The starting design was a 78-residue minibinder, modelled with its second and third helices lying against a largely helical patch of 6-carboxytetrahydropterin synthase from Brevundimonas. All structures and binding effects described here were inferred by computation, and none was observed in an experiment.

Target sequence: MGEKQGHTSALDWTETTFDAAHKGEFAEQVHGHTWHVRIFWAAEPVRDARFMHARLRQYLEATFEHRLLDDVIADPTNYGVAKALLQLMGDDITVIEVWRGGICPCGVRVER

Starting binder sequence: SREEVVQEFLDKIKGLGEIHLALGAKLAVMINPKSDPLVVKDATLNAEKVIKENGLEEFASPEMKELLEAFRKRYVEN

Here is the predicted structure of the unmutated complex.
Amino acid sequence: MGEKQGHTSALDWTETTFDAAHKGEFAEQVHGHTWHVRIFWAAEPVRDARFMHARLRQYLEATFEHRLLDDVIADPTNYGVAKALLQLMGDDITVIEVWRGGICPCGVRVER
Amino acid sequence: SREEVVQEFLDKIKGLGEIHLALGAKLAVMINPKSDPLVVKDATLNAEKVIKENGLEEFASPEMKELLEAFRKRYVEN
Repeated sequence: MGEKQGHTSALDWTETTFDAAHKGEFAEQVHGHTWHVRIFWAAEPVRDARFMHARLRQYLEATFEHRLLDDVIADPTNYGVAKALLQLMGDDITVIEVWRGGICPCGVRVER
Repeated sequence: SREEVVQEFLDKIKGLGEIHLALGAKLAVMINPKSDPLVVKDATLNAEKVIKENGLEEFASPEMKELLEAFRKRYVEN
């Protein structure tokens, strides 16, 4: 009678973008990027994704949007942005991914 | 103004690094008139938690304390 419980570590997510500048890790001049952010939370209990998206948007607008990230956080990289967001958002956000697109897309995934 | 009250408080805690960033973000979201009311509720609760957990009450002016209480009553304690 023991059916294996498929305990899923399923995560819901939402995503958005923001525009901000930084001094690139390998460049000496400031340049702007569109940064992509995805936040994840437990799929159970079900949460209203529109609330979660609004929360993400409003925090990004308050912190990073249209800023020079070097003035906001110590490490203005994908990793530094992801770490900062994980600290800014509530404990219910368990994973954050940050990436930048273009010819050589690259990103980071930070888990709590 | 709300912004001035918040900024005065944040100036007093500028030396606290990541706490200053996190609390600054929460208070900015809280007082932004365009914020979603549920996000305001969340930001208010979390701002109060950060203040309490880090012992920052001494830096809050009477005006700042009144502001937090007003937001708690309006958005948290339906």

On binder helix 2, Ala25, Lys26 and Val29 gathered around the target's Tyr59. In the following loop, the backbone of Asp36 hydrogen-bonded to target Gln58. On helix 3, Leu38, Val39 and Asp42 met target Phe51, and Asp42 also formed a salt bridge with target Arg55. Each mutant was made from the best design so far, called the parent, and compared with it.

K26Q changed a helix 2 lysine that lay against target Tyr59 and hydrogen-bonded to the backbone of target Leu88. The mutant was predicted to bind about as well as the parent, which stayed in place. Gln26 kept both contacts and added a hydrogen bond to Tyr59, while binder Val29 lost touch with target Gln58. The positive charge seemed dispensable, since a neutral amide could do much the same job.

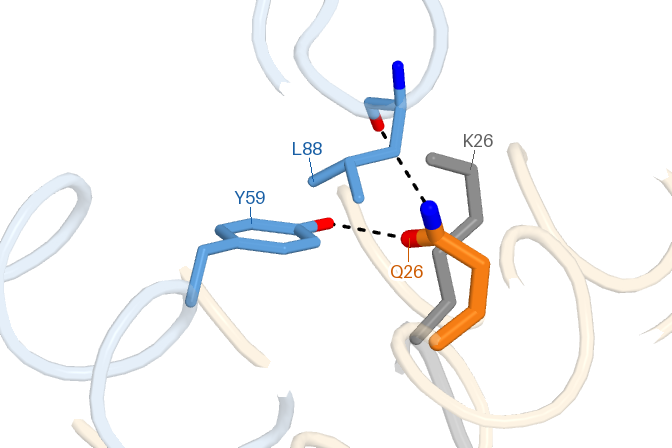
K26Q beside target Tyr59 and Leu88, with the old side chain in gray, the new one in orange and the target residues in blue. Each close-up shows one of several predicted models, with close polar atoms joined by dashes; the discussion ignores those that don't recur across predictions.

L38I altered the helix 3 leucine that rested on target Phe51. Computed for this mutation: much weaker binding. The mutant could not be placed reliably on the target, so there were no new contacts to inspect. Isoleucine is as hydrophobic as leucine but branches closer to the backbone, which suggested that shape mattered beside this aromatic ring.

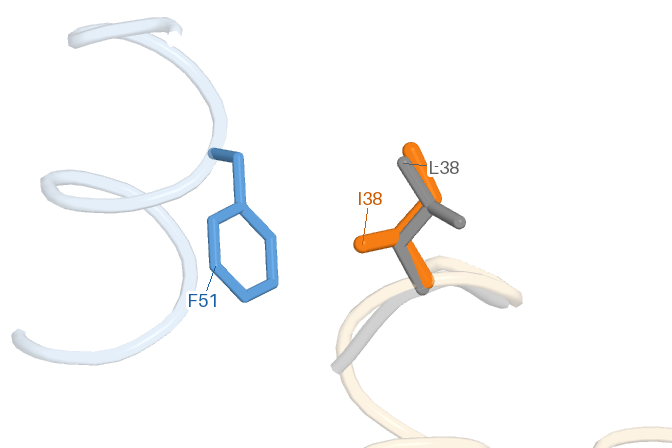
L38I laid onto the parent's pose, with target Phe51.

D36H replaced the loop aspartate whose backbone hydrogen-bonded to target Gln58. Predicted affinity fell sharply, and no dependable binding arrangement emerged. Histidine could in principle make the same backbone bond, so that contact did not explain the result. An aspartate just ahead of a helix often stabilizes its first turn, and helix 3 may have lost such support.

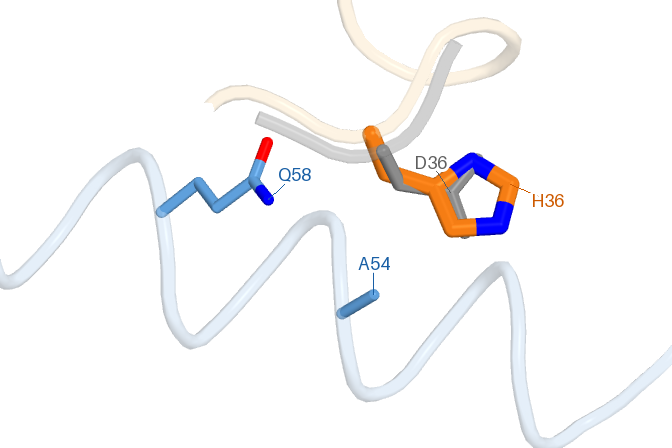
D36H with target Ala54 and Gln58.

A25I enlarged a helix 2 alanine that touched target Tyr59. Against the parent, its modelled binding was judged far worse. The position of the binder became uncertain. A likely reading was that helix 2 passed too close to the target here to accommodate a branched side chain in place of a methyl group.

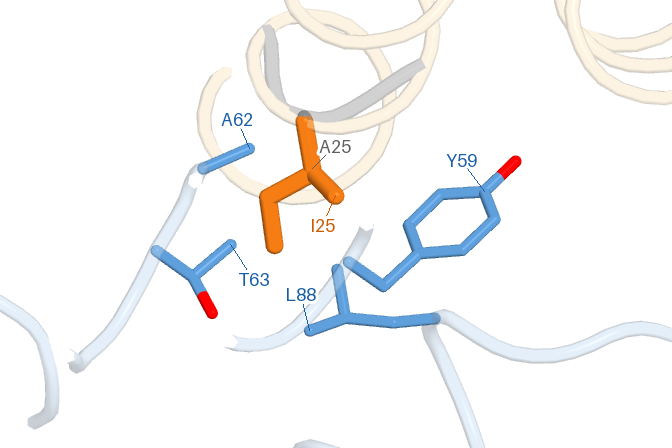
A25I superimposed on the parent's pose, with target Tyr59, Ala62, Thr63 and Leu88.

E18L exchanged a helix 2 glutamate that only grazed target Gln87. This mutant was predicted to bind better and became the parent. Leu18 settled against target Ala84 and Gln87. Binder Ala22 also reached Gln87 and binder Ala25 reached target Leu88, although the bond from binder Asp36 to target Gln58 disappeared. Leucine probably suited the alanine methyl and the glutamine's carbon stem better than a carboxylate, which is costly to take out of water.

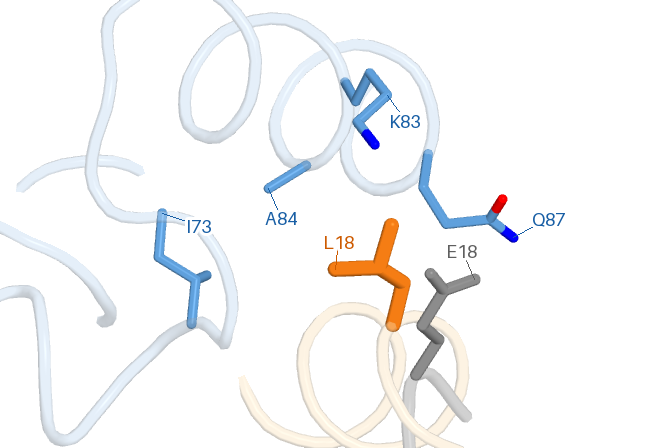
E18L with target Ile73, Lys83, Ala84 and Gln87.

S1G trimmed the binder's first residue, which had no lasting contact with the target. The computation gave weaker binding, and the serine was kept. Gly1 made no steady contact either, and the backbone bond between binder Asp36 and target Gln58 returned. The contacts offered no explanation for the decline.

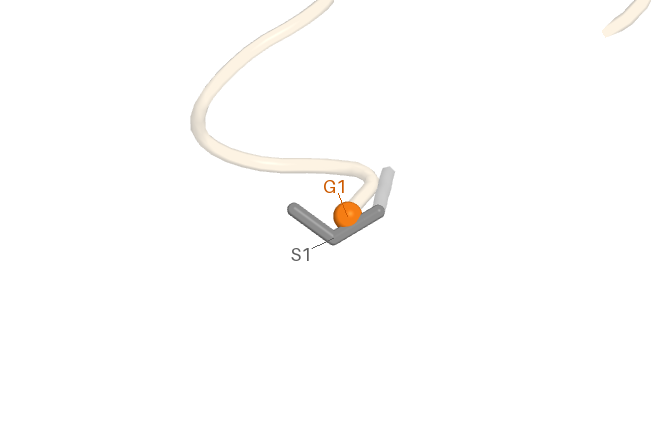
S1G, with no target residue near enough to be drawn.

K26Y put an aromatic ring in place of the helix 2 lysine, which in this parent touched target Tyr59 and Leu88 and hydrogen-bonded to the Leu88 backbone. Predicted affinity improved greatly, making E18L/K26Y the parent. Tyr26 preserved those contacts and added a hydrogen bond to the backbone of target Gln87. Binder Ala43 gained packing and a backbone hydrogen bond with Tyr59, and binder Asp36 regained its bond to target Gln58. The Ala22 and Ala25 contacts that had arrived with E18L were lost. The rigid ring plausibly filled the space by Tyr59 and Leu88 better than flexible lysine or glutamine, while holding its hydroxyl toward the target backbone.

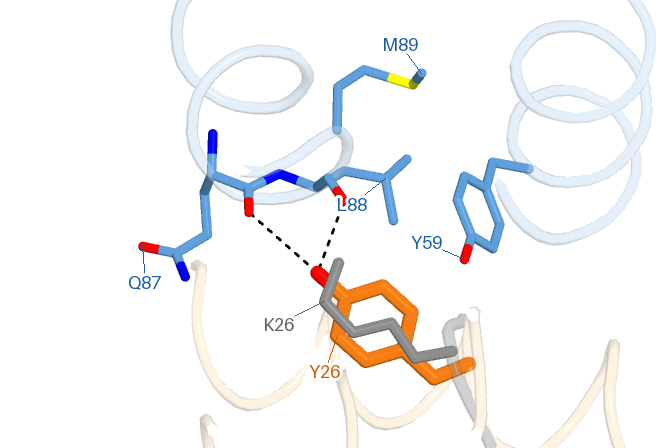
K26Y with target Tyr59, Gln87, Leu88 and Met89.

A43L added bulk to the helix 3 alanine that now sat against target Tyr59 and bonded to it through the backbone. In the computed comparison with the parent, binding was judged far worse. No trustworthy model of the complex resulted. As at binder position 25, a small residue seemed necessary to let the helix approach Tyr59.

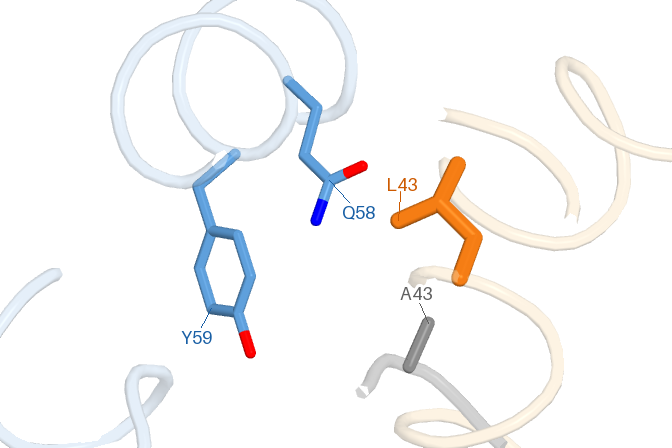
A43L with target Gln58 and Tyr59.

D42S shortened a helix 3 aspartate that contacted target Phe51 and Arg55, formed a salt bridge with the arginine and hydrogen-bonded to target Tyr59. The mutant was expected to bind much worse. Ser42 still touched Phe51 and made a hydrogen bond to Arg55, but the salt bridge and the bond to Tyr59 were gone. Binder Ala43 also lost its backbone bond to Tyr59. A neutral hydroxyl apparently could not stand in for a carboxylate that served both the arginine and the tyrosine.

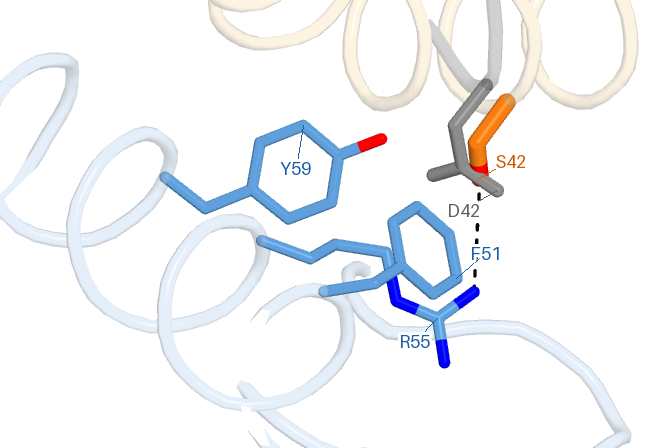
D42S with target Phe51, Arg55 and Tyr59.

H20Y swapped a helix 2 histidine that made no consistent contact with the target. Computed for this mutation: essentially unaltered binding, so the parent was retained. Tyr20 did not engage the target either. The position probably lay outside the binding face, where exchanging one ring for another mattered little.

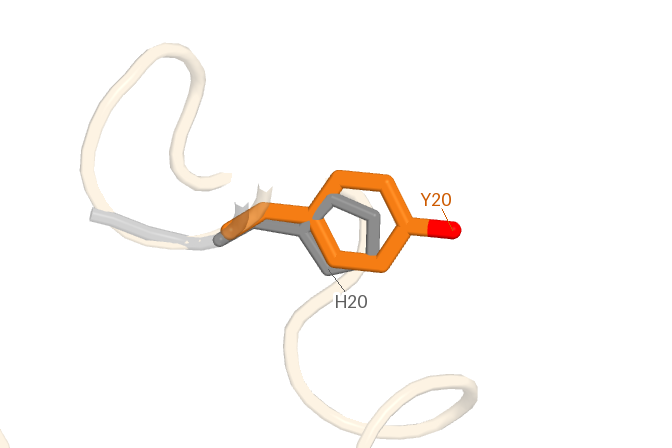
H20Y, with no target residue close enough to appear.

V39I slightly lengthened the helix 3 valine nestled among target Phe51, Ala54, Arg55 and Gln58. Predicted affinity worsened. Ile39 touched the same residues and binder Ser35 gained a hydrogen bond to Gln58, but binder Asp36 lost its bond to Gln58 and binder Asp42 came away from Phe51. Valine appeared to fill the site already, and the extra carbon may have nudged its neighbours out of position.

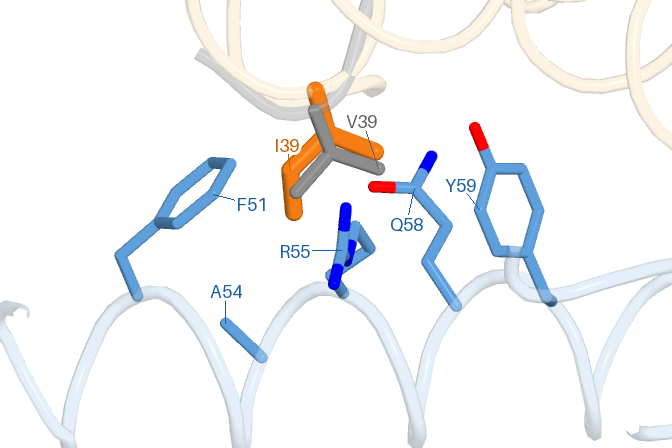
V39I with target Phe51, Ala54, Arg55, Gln58 and Tyr59.

V39D placed a charge at the same valine, within its surround of target Phe51, Ala54, Arg55 and Gln58. Set against the parent, the mutant's modelled binding was far poorer, and it found no convincing placement. Despite the nearby arginine, burying a carboxylate against phenylalanine and alanine was probably costly. Together with V39I, this pointed to a need for a side chain both compact and nonpolar.

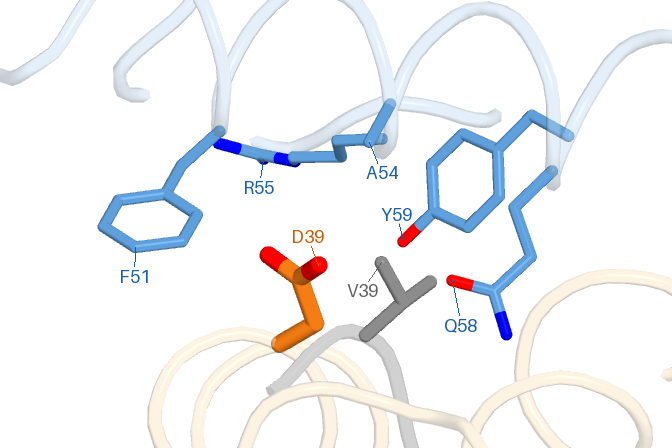
V39D with target Phe51, Ala54, Arg55, Gln58 and Tyr59.

Y26R replaced the helix 2 tyrosine that lay on target Tyr59 and Leu88 and bonded to the backbones of target Gln87 and Leu88. The prediction was that it would bind much less well, and the tyrosine stayed. Arg26 kept the packing partners and the Leu88 bond but lacked the Gln87 bond. Binder Ala22 touched Gln87 again, while binder Ala43 and Asn46 lost their hydrogen bonds to Tyr59. Like lysine and glutamine, arginine could reach the target backbone, yet seemed unable to support the arrangement around Tyr59 as the ring did.

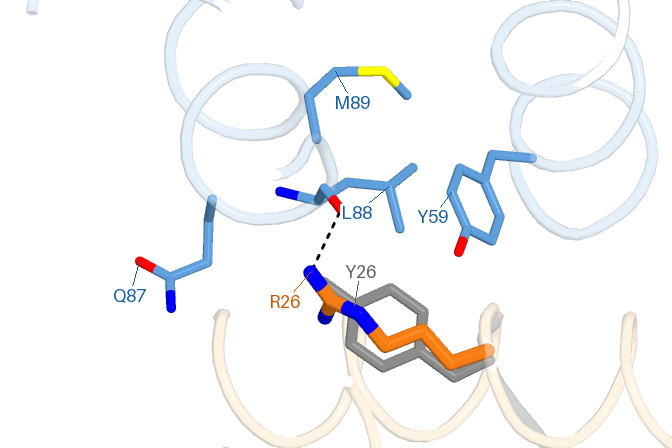
Y26R with target Tyr59, Gln87, Leu88 and Met89.

L21E introduced an acid where a helix 2 leucine leaned on target Thr63 and Phe64. Computed binding came out much weaker. Glu21 contacted target Val72 and Ile73 instead, and binder Ala25 picked up target Leu88. The likely penalty lay in giving up hydrophobic packing against Phe64 while leaving a charge among nonpolar residues.

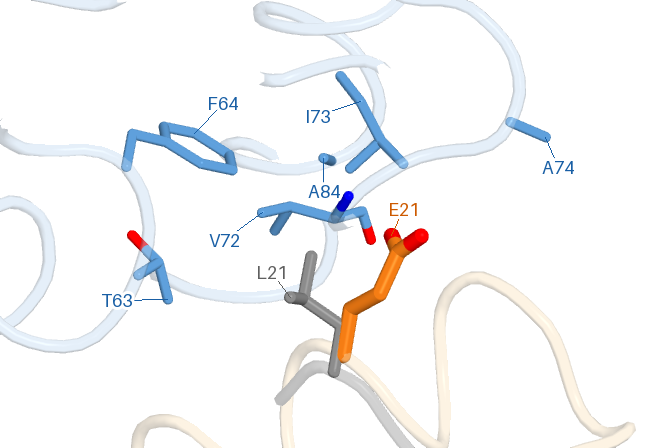
L21E with target Thr63, Phe64, Val72, Ile73, Ala74 and Ala84.

S35H enlarged a binder loop serine that just brushed target Gln58. Affinity was predicted to drop. His35 packed against Gln58, but binder Val29 lost its own contact with that residue. The histidine may have displaced a more useful interaction than the one it supplied.

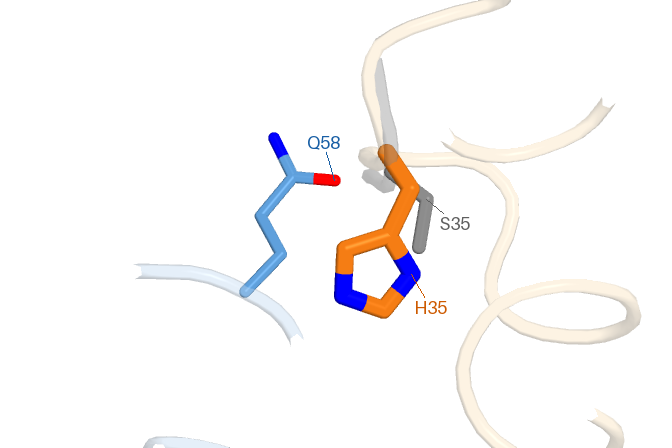
S35H with target Gln58.

D42W put a large aromatic group in place of the helix 3 aspartate that touched target Phe51, paired with target Arg55 and hydrogen-bonded to target Tyr59. Compared with the parent, its predicted binding was judged far worse. Trp42 lay against target Phe51, Arg55 and Asp92, with neither the salt bridge nor the Tyr59 bond. Since small serine and bulky tryptophan both fared badly, the missing carboxylate was the likeliest shared cause.

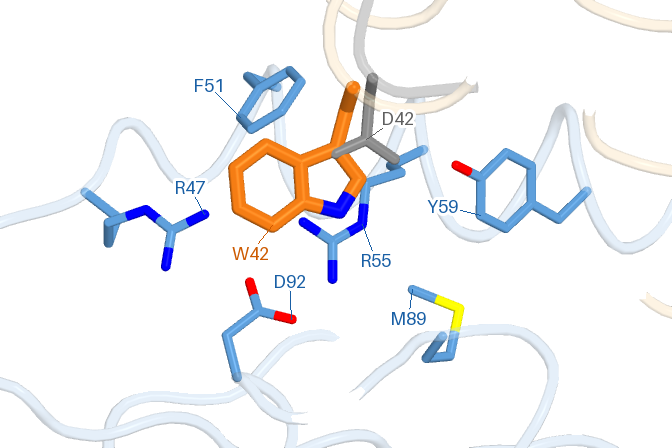
D42W with target Arg47, Phe51, Arg55, Tyr59, Met89 and Asp92.

The best design overall was E18L/K26Y, which was predicted to bind far better than the starting design and had a confidently modelled interface.

Final binder sequence: SREEVVQEFLDKIKGLGLIHLALGAYLAVMINPKSDPLVVKDATLNAEKVIKENGLEEFASPEMKELLEAFRKRYVEN

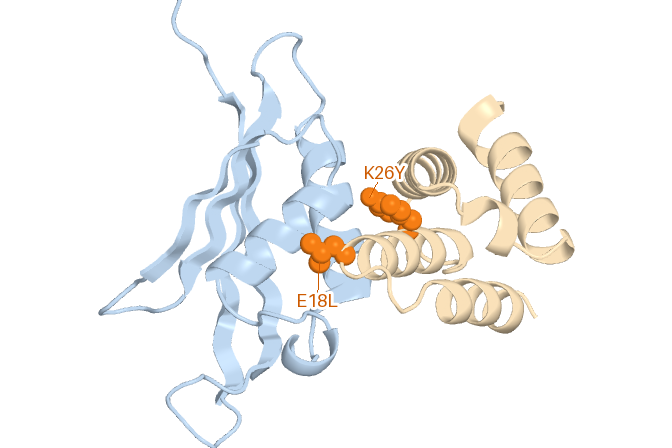
The whole final complex, with the target in pale blue, the binder in pale orange and the side chains changed by E18L/K26Y as orange spheres.

Taken together, the predictions favored a binder that surrounded target Tyr59 and covered the nonpolar surface on either side. On binder helix 2, they preferred leucine at position 18, against target Lys83, Ala84 and Gln87, and leucine at position 21, against target Thr63 and Phe64. Position 26 did best as tyrosine, combining a ring against target Tyr59 and Leu88 with hydrogen bonding to the target backbone. On binder helix 3, they favored Leu38 on target Phe51, compact Val39 beside it, and acidic Asp42 linking target Arg55 and Tyr59. The binder's loop did better with Ser35 and Asp36 left intact. Binder Ala22, Val29 and Asn46 also joined the final interface, as did a salt bridge from binder Lys49 to target Asp91, though these positions were never varied.

The predictions disfavored added bulk at binder positions 25, 39 and 43, acids at positions 18, 21 and 39, flexible polar side chains in place of Tyr26, and loss of the carboxylate at position 42. Even the conservative changes to isoleucine at positions 38 and 39 weakened computed binding, suggesting that the surface around target Phe51 called for side chains matched in shape as well as in hydrophobicity.